Engineer: The target is a bacterial acylphosphatase, with this sequence: MEKKGAIIKIYGKVQGVGFRYYTQQKAHELSIDGFVQNRPDGSVYVEAEGSEENLDAFILWCHDGPGWARVTNITVQRTPAFGYDEFTIK

The starting nanobody is: EVQLVESGGGTVQPGGSLRLSCEVSGTSFIILRSGWDRQAPGKQRELVATIASNGIINYADSVKGRFAISRDKDKNTVYLEMNNLKPEDTAVYYCDVFVANADTFDGRTSWGQGTQVTVSS

Computed backbone of the complex, before any changes:
């Protein structure tokens, strides 16, 4: 099984809405490793890796986010696996 | 990328009805959320109604009970039925969608050029 990676940049009303907490929960559900963090410009930044199928499901979840989030723009850059062993909040 | 075409706007008297339509076309897209916003002269753009990807619908308080949003996934079309229209409903109505590129998963909100609804009293 080959792991794939992605860099995900999430814009909109996405900070202060529990995004990082629920992203970590979703990552655990889908066996995704990496991290999520808030950026000074108001965006959420994610590095994620896992199986291709689970990574795609995780990325699509990021399009909706948790219930109070309003995602208006999201960019995805596919990468090789990073080498993470857990999913953390930074 | 996608294109949105709105139709169904026009002028009606108070108490009248209109049905707005928004057809989304393009290649390699997935519609995740859709909705309608409006902007009256001199006012900020406001959210009117939304449909989430799972079908959950929300309305602005000012239109509850009078407006109904719906969608036809087979036609990639979003509708807004507007009943019991009031002069305060006069605005340019914009269809909006949040779409993902089916190949890259990049996502963005797109909206149409708008359709005028005028309720003359």
């Amino acid at each position: 099984m080959e792991k794939k990676g992605a860099i995900i940049k999430i814009y909109g009303k996405v900070q202060g809405v529990g995004f990082r907490y629920y992203t970590q929960q979703k990552a655990h559900e889908l066996s995704i490793d990496g991290f999520v963090q808030n950026r000074p410009d108001g965006s959420v930044y994610v590095e994620a890796e896992g199986s291709e199928e689970n990574l795609d499901a995780f990325i699509l979840w990021c399009h909706d986010g948790p219930g109070w989030a309003r995602v208006t723009n999201i960019t995805v850059q596919r990468t090789p696996a990073f080498g993470y062993d857990e999913f953390t909040i930074k | 990328e996608v294109q949105l075409v709105e139709s169904g706007g026009g002028t009606v008297q108070p108490g009248g009805s209109l049905r707005l339509s928004c057809e989304v076309s393009g290649t390699s897209f997935i519609i995740l959320r859709s909705g309608w916003d409006r902007q009256a002269p001199g006012k900020q753009r406001e959210l009117v109604a939304t449909i989430a990807s799972n079908g959950i619908i929300n309305y602005a308080d000012s239109v509850k009970g009078r407006f109904a949003i719906s969608r036809d996934k087979d036609k990639n079309t979003v509708y807004l039925e507007m009943n019991n229209l009031k002069p305060e409903d006069t605005a340019v109505y914009y269809c909006d969608v949040f779409v993902a590129n089916a190949d890259t998963f990049d996502g963005r909100t797109s909206w149409g050029q708008g359709t005028q609804v005028t309720v003359s009293s």

Analyst: Every structure and binding effect we discuss is a computational prediction, not a measurement.

Engineer: Numbering sequentially along each chain, is binding impaired by R108N+T109L in the binder's CDR3?

Analyst: Yes, it's predicted to be impaired. Position 108 only grazes the target either way. Leu109 keeps the backbone pairing with the target's strand residue Thr72, but replaces threonine's side-chain hydrogen bond with a nonpolar contact. The binder's Arg33 also loses its salt bridge to the target's Asp64. Either loss could contribute.

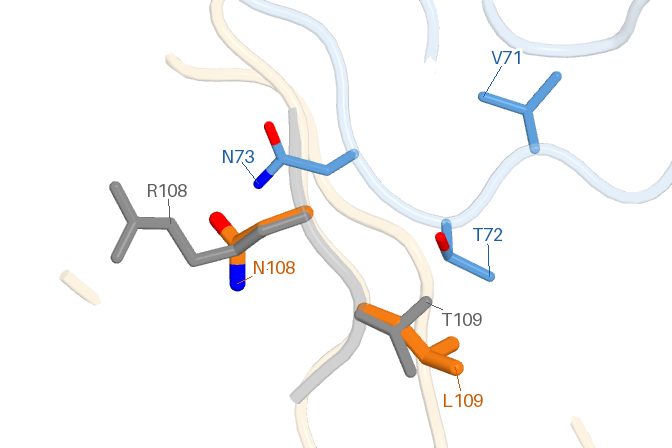
T109L and R108N beside target Val71, Thr72 and Asn73, with old side chains gray, new ones orange and target residues blue. Dashes in these pictures mark polar contacts in a single prediction; the discussion ignores those that don't recur across predictions.

Engineer: Could R33Y+F98G+R108N give the binder a tighter hold?

Analyst: No, a far looser predicted hold, with no reliable docking. In the parent sequence, CDR1's Arg33 pairs with target Asp64 and hydrogen-bonds to the backbone of His63 and Val71, while CDR3's Phe98 rests against His63, Val71 and Thr72. Removing both that charge and that ring plausibly undermines the interface.

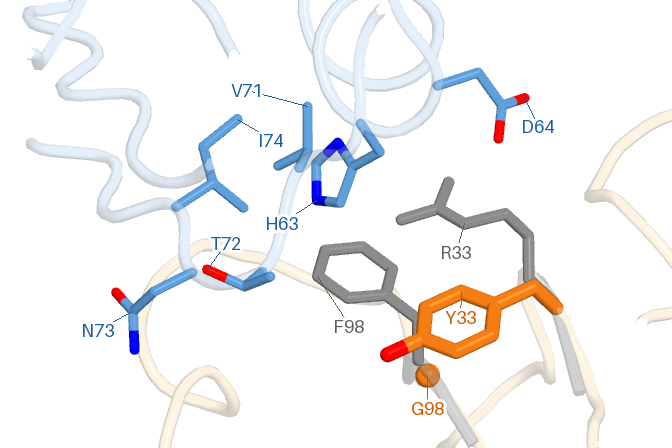
R33Y and F98G, laid onto the earlier design's pose, near target His63, Asp64 and Val71 to Ile74.

Engineer: Up, down or flat: how does R33Y+G107L affect binding?

Analyst: Sharply down in the prediction, and the binder's placement is uncertain. Besides removing the arginine, this puts a bulky side chain on CDR3's Gly107, whose backbone pairs with target Ile74. Crowding there is possible, but I can't separate the two edits.

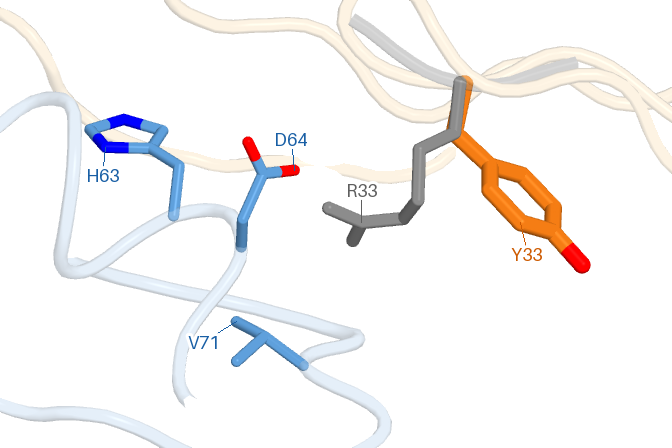
R33Y, laid onto the earlier design's pose, near target His63, Asp64 and Val71.

Engineer: Where does L32N+D106N land relative to the parent sequence?

Analyst: On par in predicted binding, so the parent stays. In CDR1, Asn32 keeps leucine's contact with target His63 and adds a hydrogen bond. In CDR3, Asn106 bonds to the target's Val76 backbone as aspartate did. The binder's Arg33 exchanges its earlier bonds for a backbone bond to Asp64, and its Asp37 pairs with target Arg70. Gains and losses may cancel.

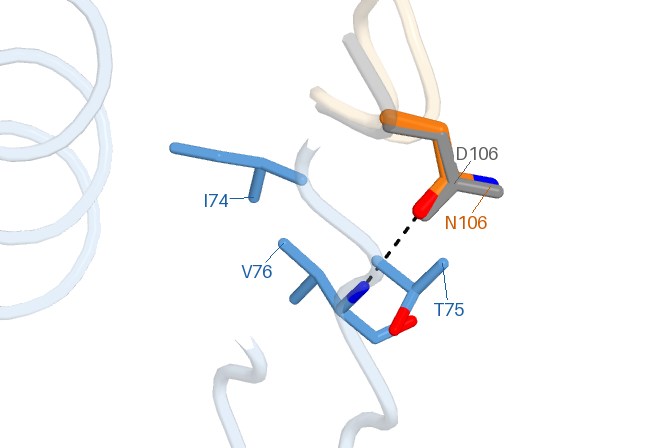
D106N beside target Ile74, Thr75 and Val76.

Engineer: Does R33Y+A100S+D106L show enhanced affinity?

Analyst: No, predicted affinity is greatly diminished, and no dependable complex emerges. CDR3's Ala100 only brushed target His63, so I suspect the other edits more: tyrosine can't form Arg33's salt bridge, and leucine's side chain can't hydrogen-bond to target Val76.

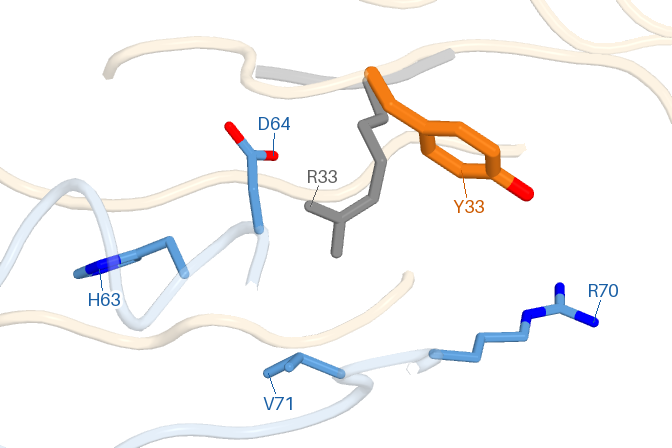
R33Y, laid onto the earlier design's pose, near target His63, Asp64, Arg70 and Val71.

Engineer: Is L32E+S53E+F105L expected to be affinity-enhancing or affinity-reducing?

Analyst: Expected to be strongly reducing, with no trustworthy binding geometry. CDR2's Ser53 hydrogen-bonded to target Asp64 and Leu32 touched neighboring His63, so two glutamates there may be repelled by the aspartate. Leucine also shrinks CDR3's Phe105, which covered Asp56, Ile59 and Leu60 on the target helix.

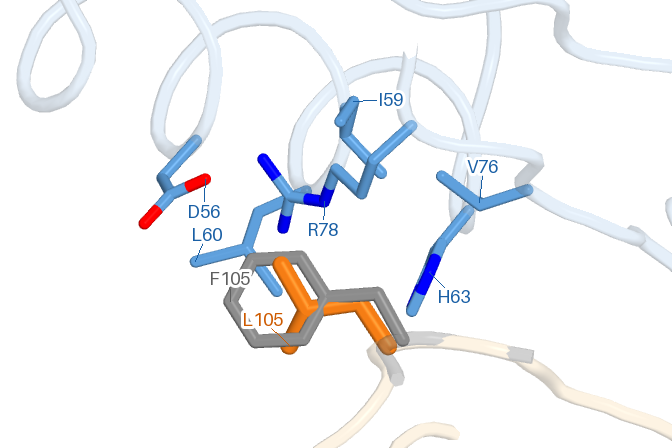
F105L near target Asp56, Ile59, Leu60 and His63.

Engineer: Is binding impaired by R33H+F98G?

Analyst: Yes, modelled binding is impaired. The shorter His33 only skims target His63, Asp64 and Val71, where arginine made polar bonds, and Gly98 gives up all of phenylalanine's packing. New bonds from the binder's Ser53 and Thr109 apparently don't compensate.

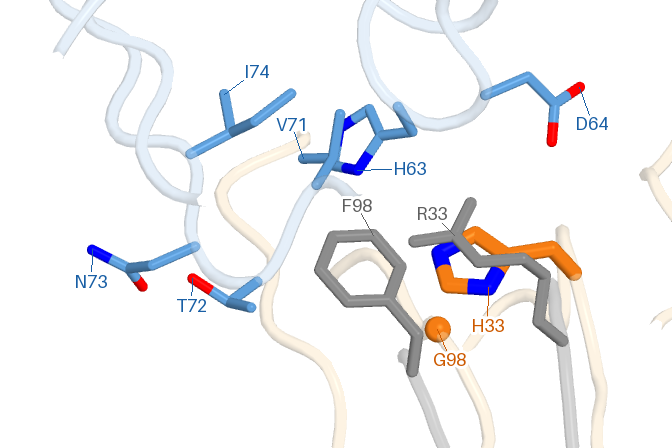
R33H and F98G near target His63, Asp64 and Val71 to Ile74.

Engineer: Could D106N alone give a tighter hold?

Analyst: No, the predicted hold is looser. Asparagine drops the negative charge but keeps the hydrogen bond to the target's Val76 backbone, so the contacts don't explain the decline.

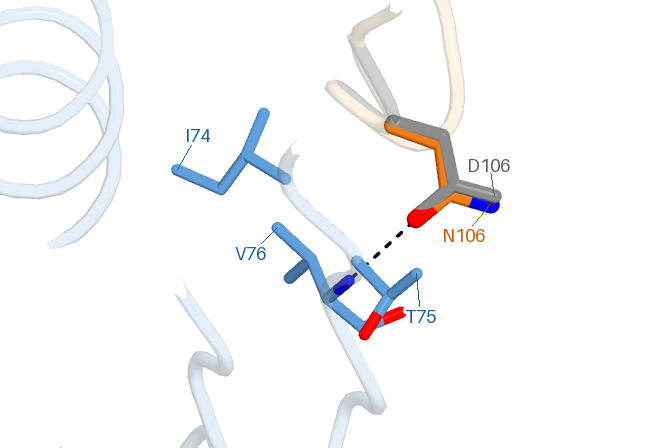
D106N next to target Ile74, Thr75 and Val76.

Engineer: Up, down or flat for F98W?

Analyst: Predicted binding goes down. Tryptophan keeps phenylalanine's contacts, hydrogen-bonds to target His63 and extends to Asn73 and Ile74. The larger ring may fit awkwardly between helix and strand, though the contacts themselves show no penalty.

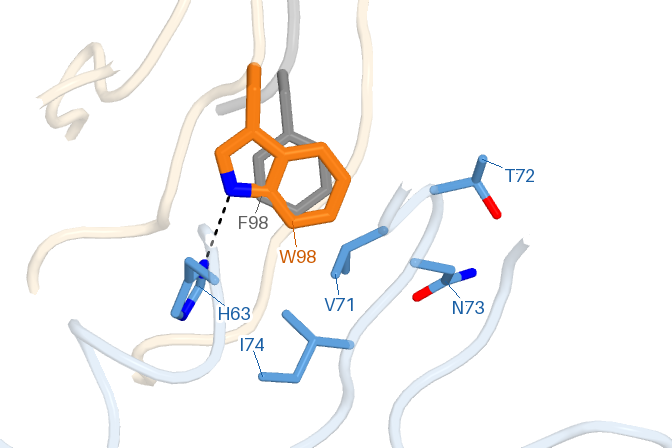
F98W near target His63 and Val71 to Ile74.

Engineer: Where does A100L land relative to the parent sequence?

Analyst: Above it in predicted binding. Alanine hardly reached target His63, whereas leucine nestles against both His63 and Leu60. Covering this partly hydrophobic helix surface probably accounts for the gain. The design with Leu100 becomes the parent sequence.

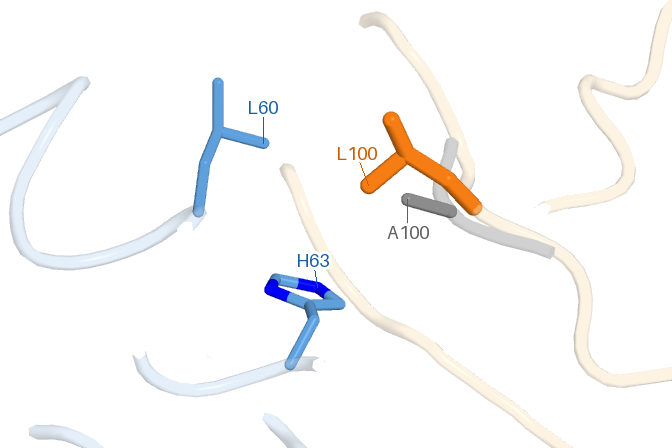
A100L beside target Leu60 and His63.

Engineer: Does D106T+G107F+T109L show enhanced affinity over that parent?

Analyst: No, computed affinity is much diminished, and the docking is unresolved. These binder positions all hydrogen-bonded along the target strand, to Val76, Ile74 and Thr72 respectively. A ring replacing glycine and the loss of Thr109's hydroxyl could disrupt that pairing, though no edit is isolated.

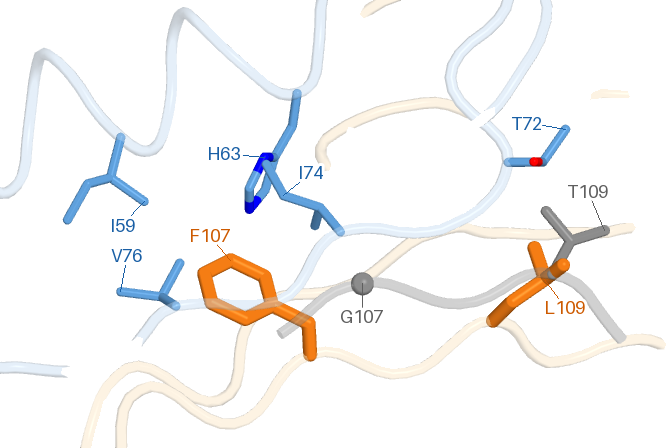
G107F and T109L near target Ile59, His63, Thr72, Ile74 and Val76.

Engineer: Is L32F+T104D+D106P expected to enhance or reduce affinity?

Analyst: Expected to reduce it greatly, leaving no credible pose to inspect. Leu32 lay against target His63, and CDR3's Thr104 made only glancing contact with Val76. Proline removes the Asp106 side chain that bonded to Val76 and constrains the loop, making it a suspect, though an unproven one.

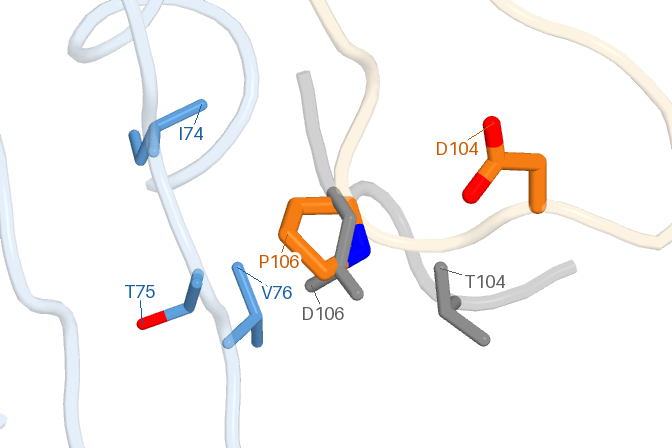
D106P and T104D, laid onto the earlier design's pose, near target Ile74, Thr75 and Val76.

Engineer: Is binding impaired by D106I?

Analyst: Yes, severely in the prediction, with no convincing placement. This edit stands alone, so position 106 matters. Aspartate and asparagine can both hydrogen-bond to the target's Val76 backbone, while isoleucine's branched, nonpolar side chain can't. I infer that this spot wants a polar partner.

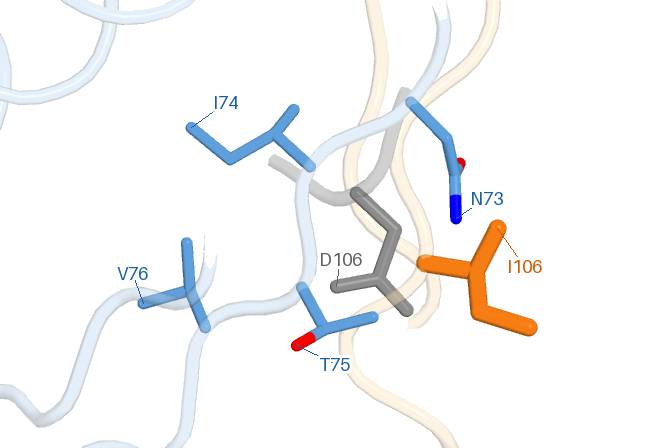
D106I near target Asn73 to Val76.

Engineer: Could A52K+F98L give a tighter hold?

Analyst: Yes, a tighter predicted hold, and both edits join the parent sequence. CDR2's Ala52 had no lasting target contact, but lysine reaches the backbone of Asp64, Pro66, Gly67 and Ala69. Its amine should suit the carbonyls where the helix gives way to a loop. Leu98 keeps phenylalanine's partners with less bulk.

The binder's Ser53 and Asn54 also gain backbone bonds to Asp64, while Arg33 loses its salt bridge and its His63 bond and sits near the like-charged target Arg70. Lysine is an appealing explanation, but the credit belongs to the pair.

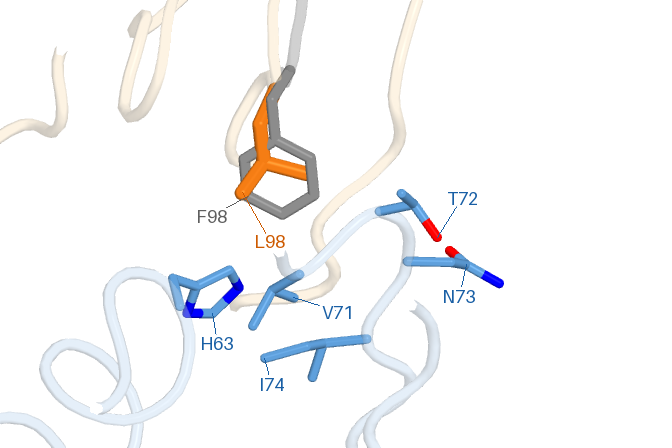
F98L near target His63 and Val71 to Ile74.

Engineer: Up, down or flat for L32F+L100M+N101D?

Analyst: Up in predicted binding, so all three carry forward. Phe32 spans target Leu60 and His63, where leucine met only His63. Met100 keeps those same two partners, and CDR3's position 101 stays clear of the target. The binder's Arg33 now leans on Arg70, while its Asn58 and Thr109 lose some contact. Fuller helix coverage may explain the gain, although Phe32 is never tested alone.

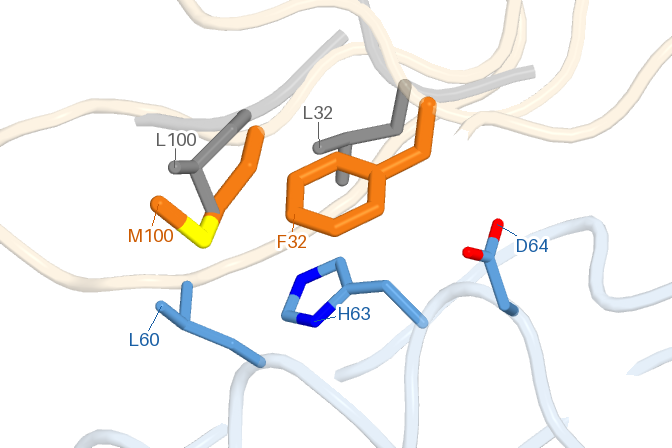
L100M and L32F near target Leu60, His63 and Asp64.

Engineer: Where does D106N land relative to this parent sequence?

Analyst: On par in predicted binding, and Asp106 stays. The bond to the target's Val76 backbone survives again. The same edit was unfavorable in the starting design, so its cost seems to depend on the surrounding sequence.

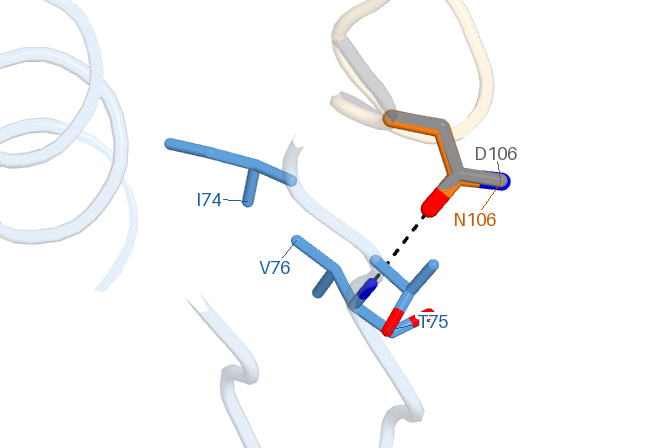
D106N alongside target Ile74, Thr75 and Val76.

Engineer: Does F32R+N54T+L98I show enhanced affinity?

Analyst: No, predicted affinity is greatly diminished. Arg32 gains a salt bridge to target Asp64 and a hydrogen bond to Leu60's backbone, but surrenders the ring's packing against Leu60. In CDR2, Thr54 scarcely meets Asp64, and Ser53 loses its backbone bond there too. Ile98 no longer reaches His63. The new charge pair apparently can't offset those losses.

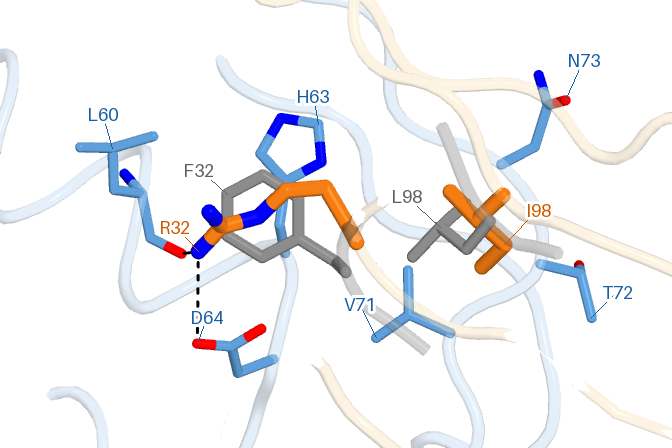
F32R and L98I near target Leu60, His63, Asp64 and Val71 to Asn73.

Engineer: Is K52L+I56Y+L98G expected to enhance or reduce affinity?

Analyst: Expected to reduce it greatly. Leu52 has no amine, so the bonds to the target's Asp64, Pro66 and Ala69 backbone disappear. CDR2's Tyr56 loses isoleucine's faint contact with Gly67, and Gly98 abandons His63, Val71 and Thr72. The binder's Phe32 also slips off Leu60. Weakening both the loop bonds and the central packing probably explains the drop.

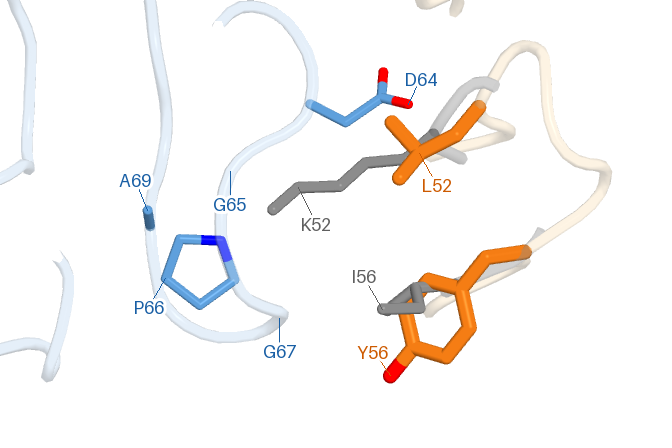
K52L and I56Y near target Asp64, Gly65, Pro66, Gly67 and Ala69.

Engineer: Which design is best overall?

Analyst: The one carrying L32F+A52K+F98L+A100M+N101D, predicted to bind far better than the start, with a confidently modelled interface: EVQLVESGGGTVQPGGSLRLSCEVSGTSFIIFRSGWDRQAPGKQRELVATIKSNGIINYADSVKGRFAISRDKDKNTVYLEMNNLKPEDTAVYYCDVLVMDADTFDGRTSWGQGTQVTVSS

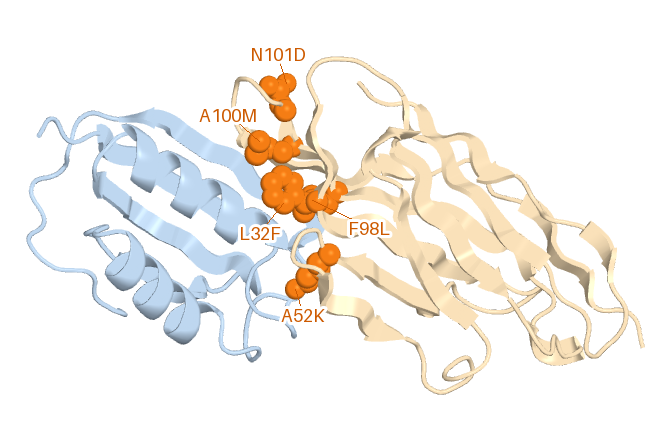
The final complex, with the target pale blue, the binder pale orange and side chains that differ from the start as orange spheres.

Engineer: What does this target want from a binder?

Analyst: The predictions favor hydrophobic cover on the target helix, with binder Phe32 and a leucine or methionine at 100 over Leu60 and His63, and Phe105 over Asp56, Ile59 and Leu60. Binder position 98 suits leucine or phenylalanine, bridging His63 to Val71 and Thr72.

Around target Asp64 and the following loop, they favor hydrogen bonding from binder Lys52, Ser53 and Asn54. Binder Arg33 bonds to Val71's backbone, while Asp37 and Asp96 pair with target Arg70. Along the strand, they favor keeping binder Asp106, Gly107 and Thr109 bonded to Val76, Ile74 and Thr72.

They disfavor tryptophan at binder position 98 and isoleucine at 106. On weaker evidence from combined edits, they also argue against replacing Arg33, glycine at 98, bulk at 107, leucine at 52 or 109, and acidic side chains facing target Asp64.